The target is the BACK domain of zebrafish (Danio rerio) Kelch-like ECH-associated protein 1A. The site is a largely helical surface where nonpolar side chains lie among charged and polar ones.

Target sequence: KNLEPSNVIGISRFAEEIGCTDLHLRTREYINTHFNEVTKEEEFFSLSHCQLLELISQDSLKVLCESEVYKACIDWVRWDAESRAQYFHALLNAVHIYALP

Starting binder, a 92-residue minibinder: MAEEIERKLEKLRKKIEELAETGTEKELIKLAKTAFDLAADVFDIYERKKEEGESEEVIEELRRFIRTLLPFQSFISLLIQRAAKEAEDANN

Modelled complex:
Amino acid sequence: KNLEPSNVIGISRFAEEIGCTDLHLRTREYINTHFNEVTKEEEFFSLSHCQLLELISQDSLKVLCESEVYKACIDWVRWDAESRAQYFHALLNAVHIYALP
Amino acid sequence: MAEEIERKLEKLRKKIEELAETGTEKELIKLAKTAFDLAADVFDIYERKKEEGESEEVIEELRRFIRTLLPFQSFISLLIQRAAKEAEDANN
Repeated sequence: KNLEPSNVIGISRFAEEIGCTDLHLRTREYINTHFNEVTKEEEFFSLSHCQLLELISQDSLKVLCESEVYKACIDWVRWDAESRAQYFHALLNAVHIYALP
Repeated sequence: MAEEIERKLEKLRKKIEELAETGTEKELIKLAKTAFDLAADVFDIYERKKEEGESEEVIEELRRFIRTLLPFQSFISLLIQRAAKEAEDANN
């Protein structure tokens, strides 16, 4: 399977939609391993705040460095700050900012 | 630099107090952007200072600023929800 940073979010959503649990788990594992690359892709910035919150709340992401997740949230909000800044508080709660290294 | 961050925090606090009871939804969403911009700016400084090998005392002070902004963001969000409901009621 050709998972890449540019397609993994789309594939993950498709796998979840059709109930392909194995593929969904593989895409989550890929995102966890390649988080810094995935969060720079256009598909990441097209997520709604609900979709982003779900993504960063996954147990597999909780082993990542919290500063990397926090930065991704900041970049996401900056993409459309006029409409997205009001959701930043919910993202912050999910990131556990007290654990910043 | 810490002095500048403190001035911006105090300015933000005063603006929150000003708009808490009478702020429109639009004004409060703009305030949320102001609070976000400050949080993002502090994080940019934090990352840069870590890369430069700055002392742990300075790094921890920057972490404290980042953590301090969370309740500001949360409170502004609650104010936005209230203002949106009040505007909806006024149209009825």

The binder meets this surface with helices 2 and 3. All structures and outcomes here come from computation, and no affinity has been measured. Each step makes substitutions in the template, meaning the best binder so far.

## Step 1: A32R

A32R modifies the binder, and its predicted affinity falls sharply. In helix 2, A32 only grazes target A85 and Q86, whereas arginine packs against both. Elsewhere, binder E47 trades target K71 for a hydrogen bond to S67, and binder S77 loses its hydrogen bond and packing with target H89. The long side chain probably crowds a close approach between the proteins.

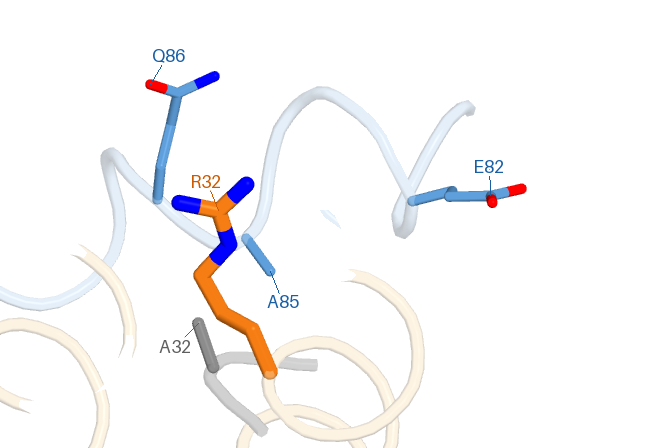
A32R near target E82, A85 and Q86, with the old side chain gray, the new one orange and target residues blue. Throughout, dashed lines are the polar contacts of just the one model drawn; the discussion ignores those that don't recur across predictions.

## Step 2: Y46K

If Y46K is made, predicted binding is comparable. The helix 2 tyrosine hydrogen-bonds to the backbone of target P101, while lysine just brushes target S67. New packing by binder A40 and L70 may offset the loss. The template keeps Y46.

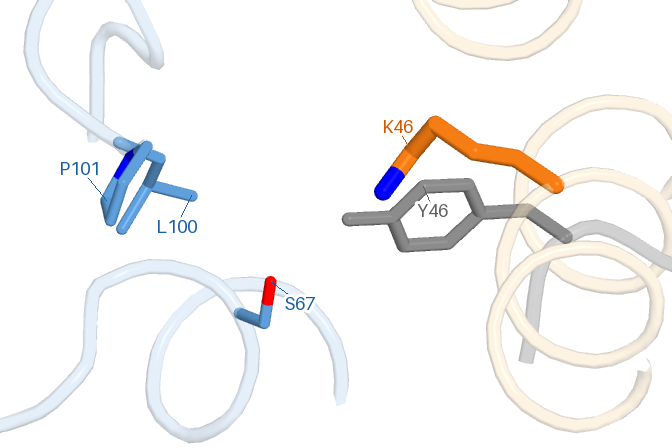
Y46K with target S67, L100 and P101.

## Step 3: Q73L

Relative to the template, Q73L strengthens the predicted association. The helix 3 glutamine lies against target H89 and L92; leucine instead packs on target I74 and F88, and the pose shifts. Binder D37 replaces D41 and D44 as the salt-bridge partner of target R78, and binder I29 and A39 gain packing. Leucine plausibly suits this greasy patch because it has no polar amide to bury. This design becomes the template.

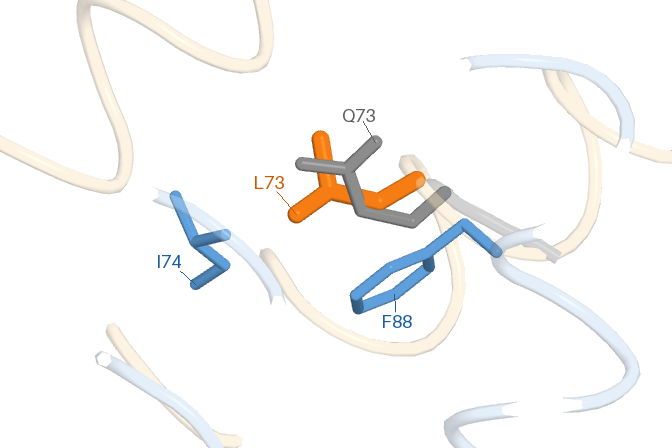
Q73L with target I74 and F88, the old binder laid onto the new pose.

## Step 4: E10D

For E10D, the prediction is no effect on binding. Neither acid makes steady target contact from helix 1, and the charge is conserved. The template stands.

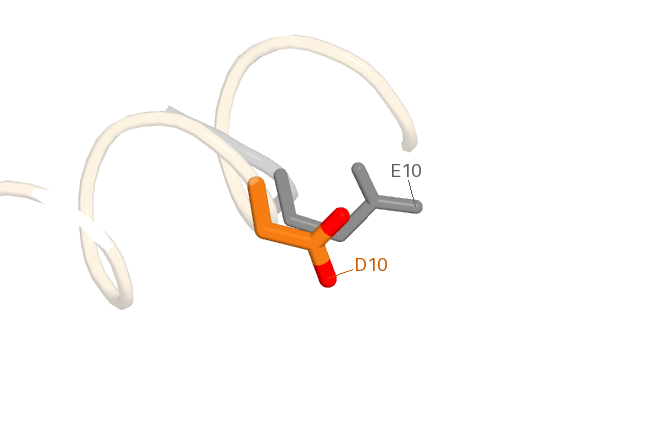
E10D, with no target residue close enough to draw.

## Step 5: F36Y, L70G, S77L

This step tries F36Y, L70G and S77L; modelled binding drops steeply. In the template, F36 of helix 2 packs on target I74, V77, R78 and F88. From helix 3, L70 rests on target Y70 and L92, and S77 hydrogen-bonds to the target backbone at A85, Q86, F88 and H89. The variant has no reliable pose. A buried hydroxyl, a helix-loosening glycine or a bulky leucine could each be responsible.

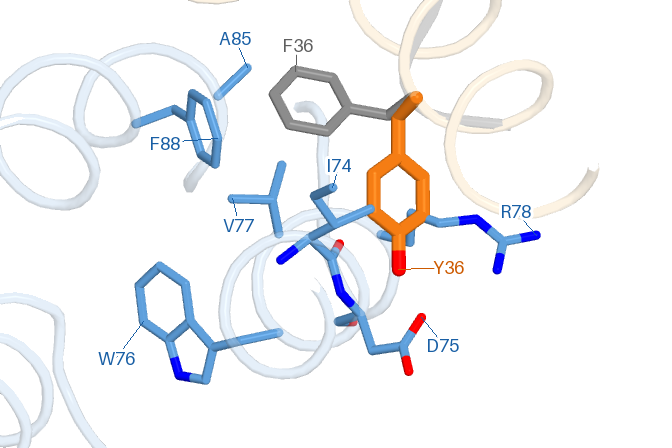
F36Y with target I74, V77, R78 and F88, the variant laid onto the earlier pose.

## Step 6: F36W, L70R, L78I

With F36W, L70R and L78I, predicted affinity falls a long way. No dependable pose emerges to compare with the nonpolar packing of binder F36 and L70, or of L78 on target H89. Tryptophan may be too large and arginine adds charge beside a greasy patch, but their effects cannot be separated.

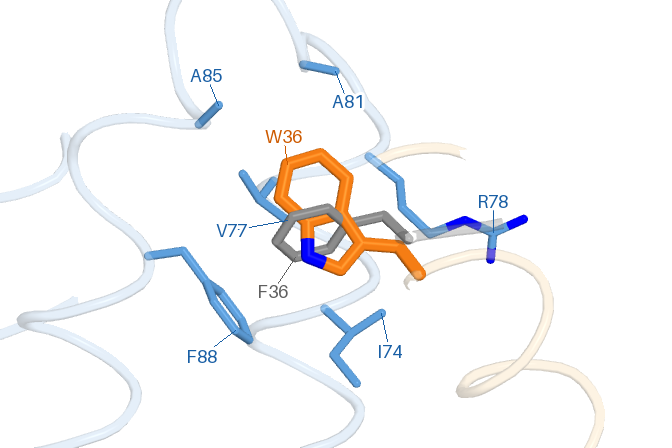
F36W with target I74, V77, R78 and F88.

## Step 7: K11E

If K11E is made, binding is expected to be similar. The charge reversal sits in helix 1, without steady target contact before or after. Binder A39 loses its packing on target I74 at no evident cost, and K11 stays.

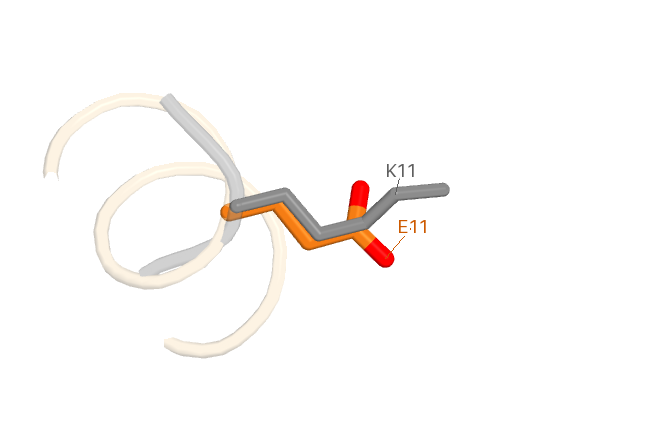
K11E, with no target residue near enough to show.

## Step 8: K33M, L73A, S77L

Together, K33M, L73A and S77L greatly weaken the predicted association, leaving the pose uncertain. In the template, K33 of helix 2 packs on target A81, L73 covers target I74 and F88, and S77 meets the target backbone. Alanine likely leaves a gap, and leucine at 77 may not fit. S77L also appears in step 5, but is never tested alone.

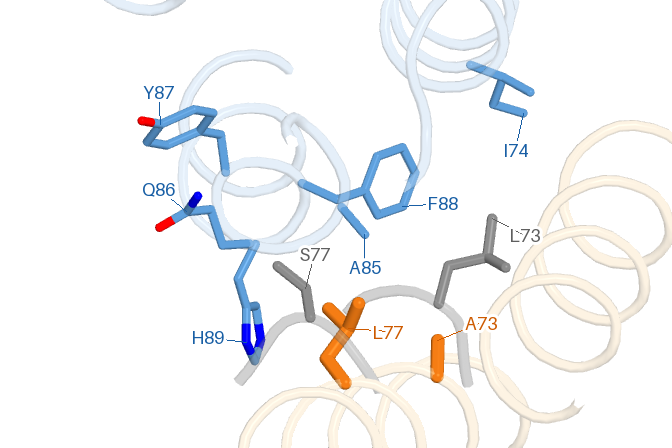
S77L and L73A with target I74, A85, Q86, F88 and H89.

## Step 9: T68I

T68I is neutral in the prediction. Although it lies in helix 3, neither side chain steadily touches the target, so the added hydrophobicity has no apparent partner. The template is unchanged.

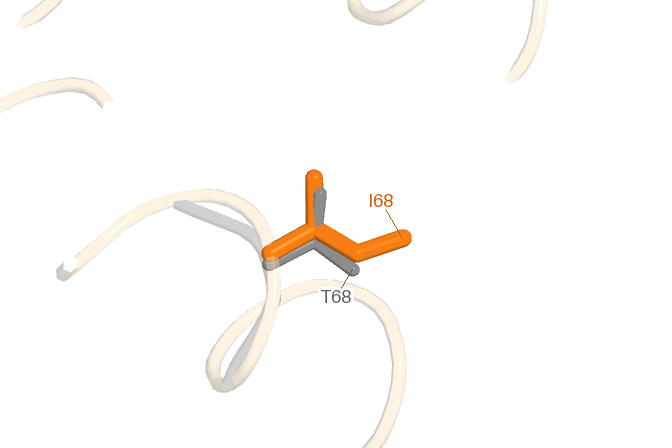
T68I, with no target residue within drawing range.

## Step 10: S77N

This step tries S77N; binding drops, per the model. Serine hydrogen-bonds along the target backbone and packs on target F88 and H89, whereas asparagine bonds and packs only with H89. The pose shifts, and binder D44 takes over from D37 at target R78. The larger amide seems unable to nestle where serine does, so S77 stays.

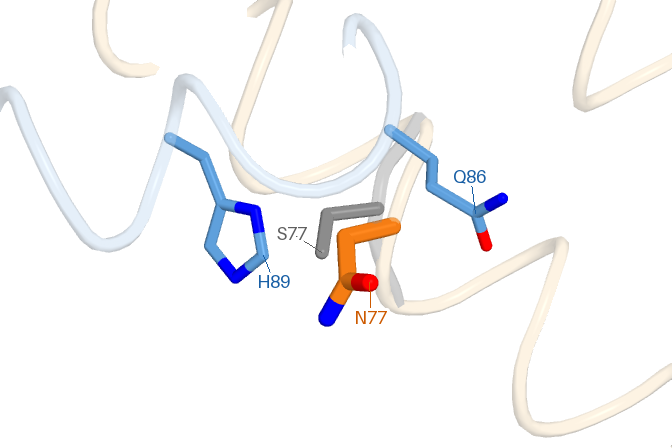
S77N with target Q86 and H89, the old binder laid onto the new pose.

## Step 11: L28F

L28F enters the binder, and predicted affinity holds steady. Neither residue at this helix 2 position makes lasting target contact. Binder I66 gains packing on target L100 without apparent benefit, and L28 is retained.

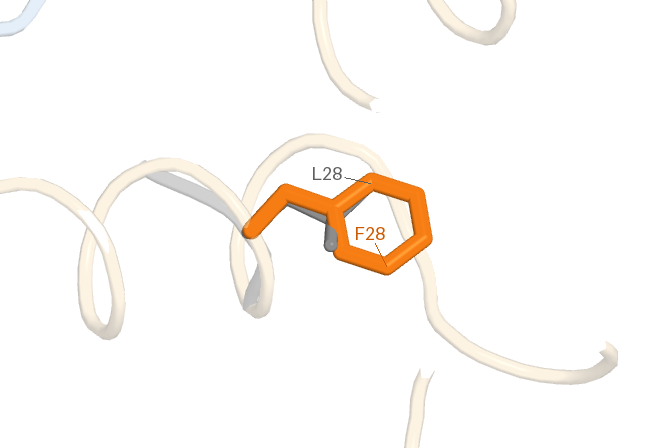
L28F, with no target residue close enough to draw.

## Step 12: I29R, L70F, S77T

If I29R, L70F and S77T are made, predicted binding is much poorer. Like I29 in helix 2, R29 packs on target E82, and it adds a backbone hydrogen bond there. Binder F70 keeps target Y70 and L92 as partners. Binder T77 still packs against the target, but of serine's backbone bonds retains only the one to A85. Its extra methyl may crowd that spot, though the contacts do not fully explain so large a drop.

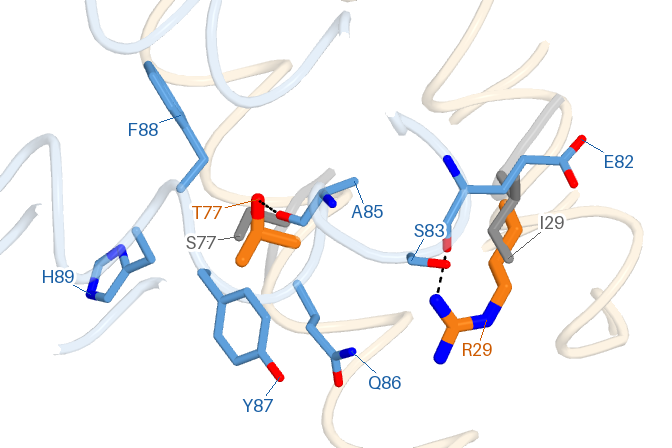
S77T and I29R with target E82, A85, Q86, F88 and H89.

## Step 13: F72W

Relative to the template, F72W does not alter the predicted association. Despite neighbouring binder L73, neither ring has steady target contact. The substitution is not kept.

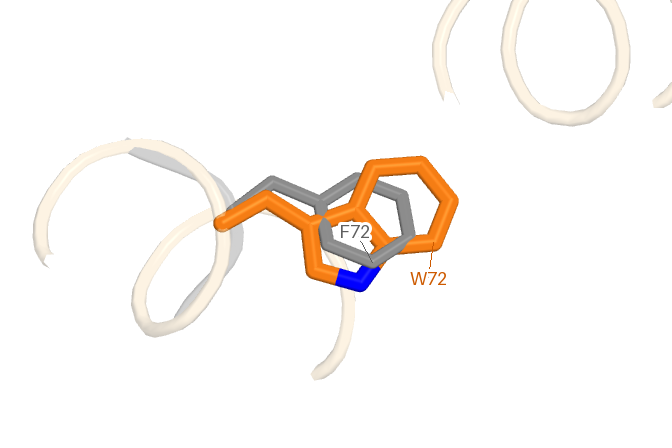
F72W, with no target residue near enough to show.

## Step 14: A2K, S74N, L78N

For A2K, S74N and L78N, the computed result is no net effect. Position 2 in helix 1 makes no steady contact. In helix 3, S74 hydrogen-bonds to target H89, while N74 packs on H89 and L92; N78 packs on H89 as leucine does. Binder S77 and Q81 gain hydrogen bonds to that histidine, which seems to accept several polar arrangements. The template remains.

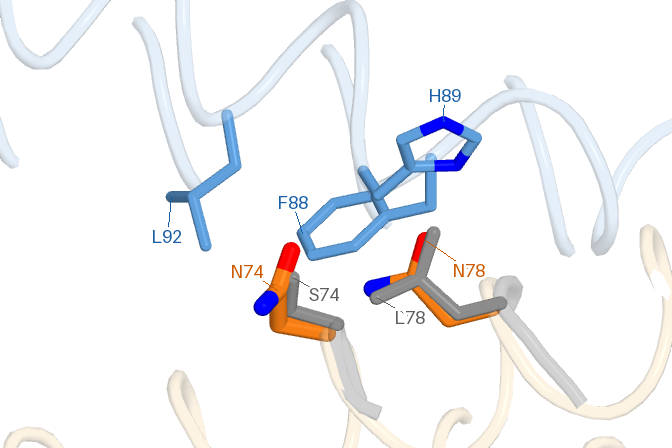
S74N and L78N with target F88, H89 and L92.

## Step 15: A39H, L70K, L73F

This step tries A39H, L70K and L73F; modelled binding holds steady in a shifted pose. In helix 2, A39 packs on target I74, whereas H39 packs on target Y70 and F88 and hydrogen-bonds to Y70. Binder K70 gives up leucine's packing, only skimming target L92 and H96, while binder F73 meets target F88, H89 and L92. The new ring contacts may balance the losses. None of the three is carried forward.

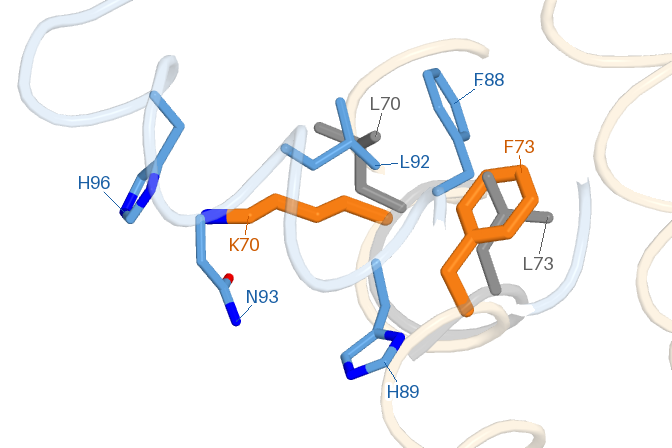
L70K and L73F with target F88, H89, L92 and H96, the old binder laid onto the new pose.

## Step 16: L12I, F43I, E47F

With L12I, F43I and E47F, predicted affinity rises. Position 12 in helix 1 has no steady target contact. In helix 2, F43 spans target S67, Y70, K71 and I74, whereas I43 touches only K71. E47 hardly reaches target K71, but F47 packs on target S67 and E68, and binder A40 gains packing on K71. Moving the ring one helical turn may improve the fit while removing an acid near target E68, though no substitution can be credited alone. All three enter the template.

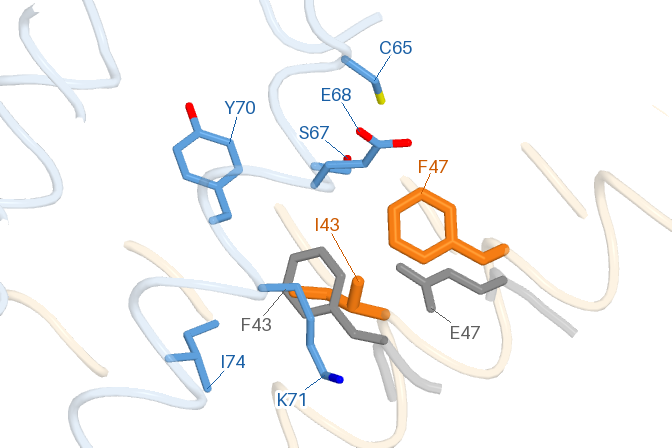
F43I and E47F with target S67, E68, Y70, K71 and I74.

## Step 17: R67S, S77A, L78N

If R67S, S77A and L78N are made in helix 3, binding is predicted to be comparable. Binder position 67 has no steady contact, and N78 preserves packing on target H89. A77 loses serine's backbone hydrogen bonds but packs on target Q86 and F88. This suggests that smallness matters more at 77 than the hydroxyl, although the accompanying changes could compensate. The template stays.

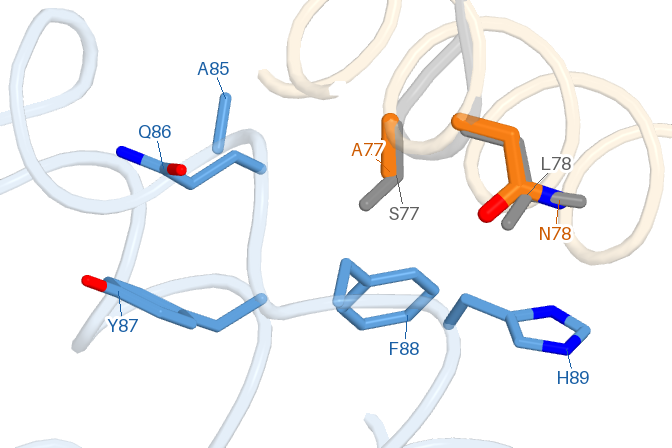
S77A and L78N with target A85, Q86, F88 and H89.

## Step 18: R67A

R67A leaves the predicted association unaltered. Binder R67 packs on target Y98 in the starting pose, but has no steady contact in the template, and neither does alanine. It is not adopted.

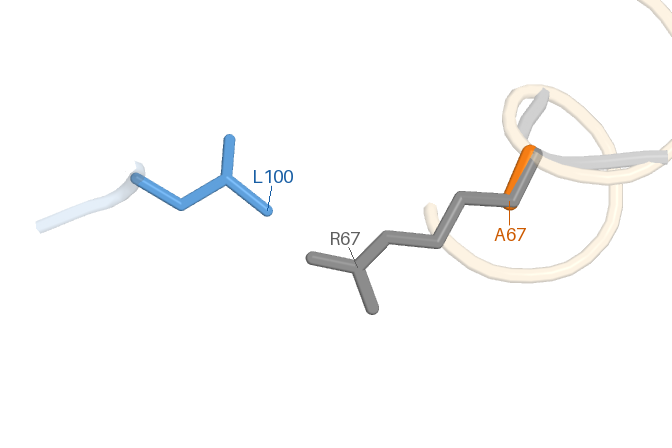
R67A with target L100.

## What this target wants

The best design comes from step 16. It carries L12I, F43I, E47F and Q73L, has a confidently modelled interface, and is predicted to bind far better than the start.

Final binder: MAEEIERKLEKIRKKIEELAETGTEKELIKLAKTAFDLAADVIDIYFRKKEEGESEEVIEELRRFIRTLLPFLSFISLLIQRAAKEAEDANN

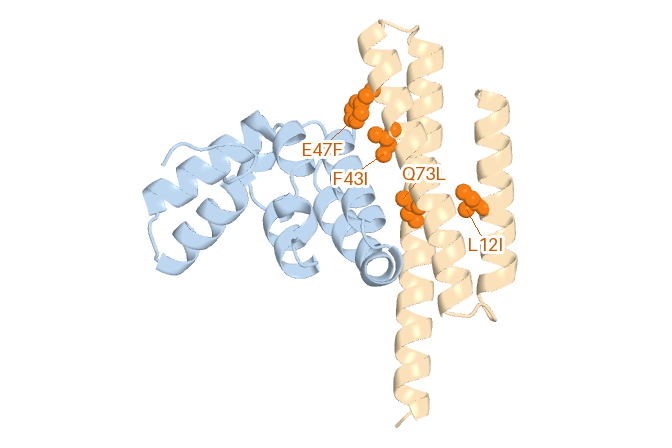
The final complex, with the target pale blue, the binder pale orange and side chains that differ from the start as orange spheres.

The predictions favor a nonpolar centre, with binder F36 and L73 covering target I74 and F88. Leucine at 73 improves on glutamine, and phenylalanine is tolerated there in one combination. F36 is replaced only within poorly performing combinations, so keeping it is prudent rather than proven. Binder L70 extends the packing to target Y70 and L92, though it can be replaced in some company.

Along helix 2, the predictions favor I43 and F47, tested together with L12I, against target K71, S67 and E68. Salt bridges flank the packing in the final model: binder K33 with target E82, D37 with target R78, and D44 with target K71.

Binder position 77 appears to need a small side chain, serine or possibly alanine, against the target backbone from A85 to H89. The predictions argue against asparagine there and arginine at binder position 32, and less directly against threonine or leucine at 77. Substitutions without steady target contact bring no predicted gain on their own.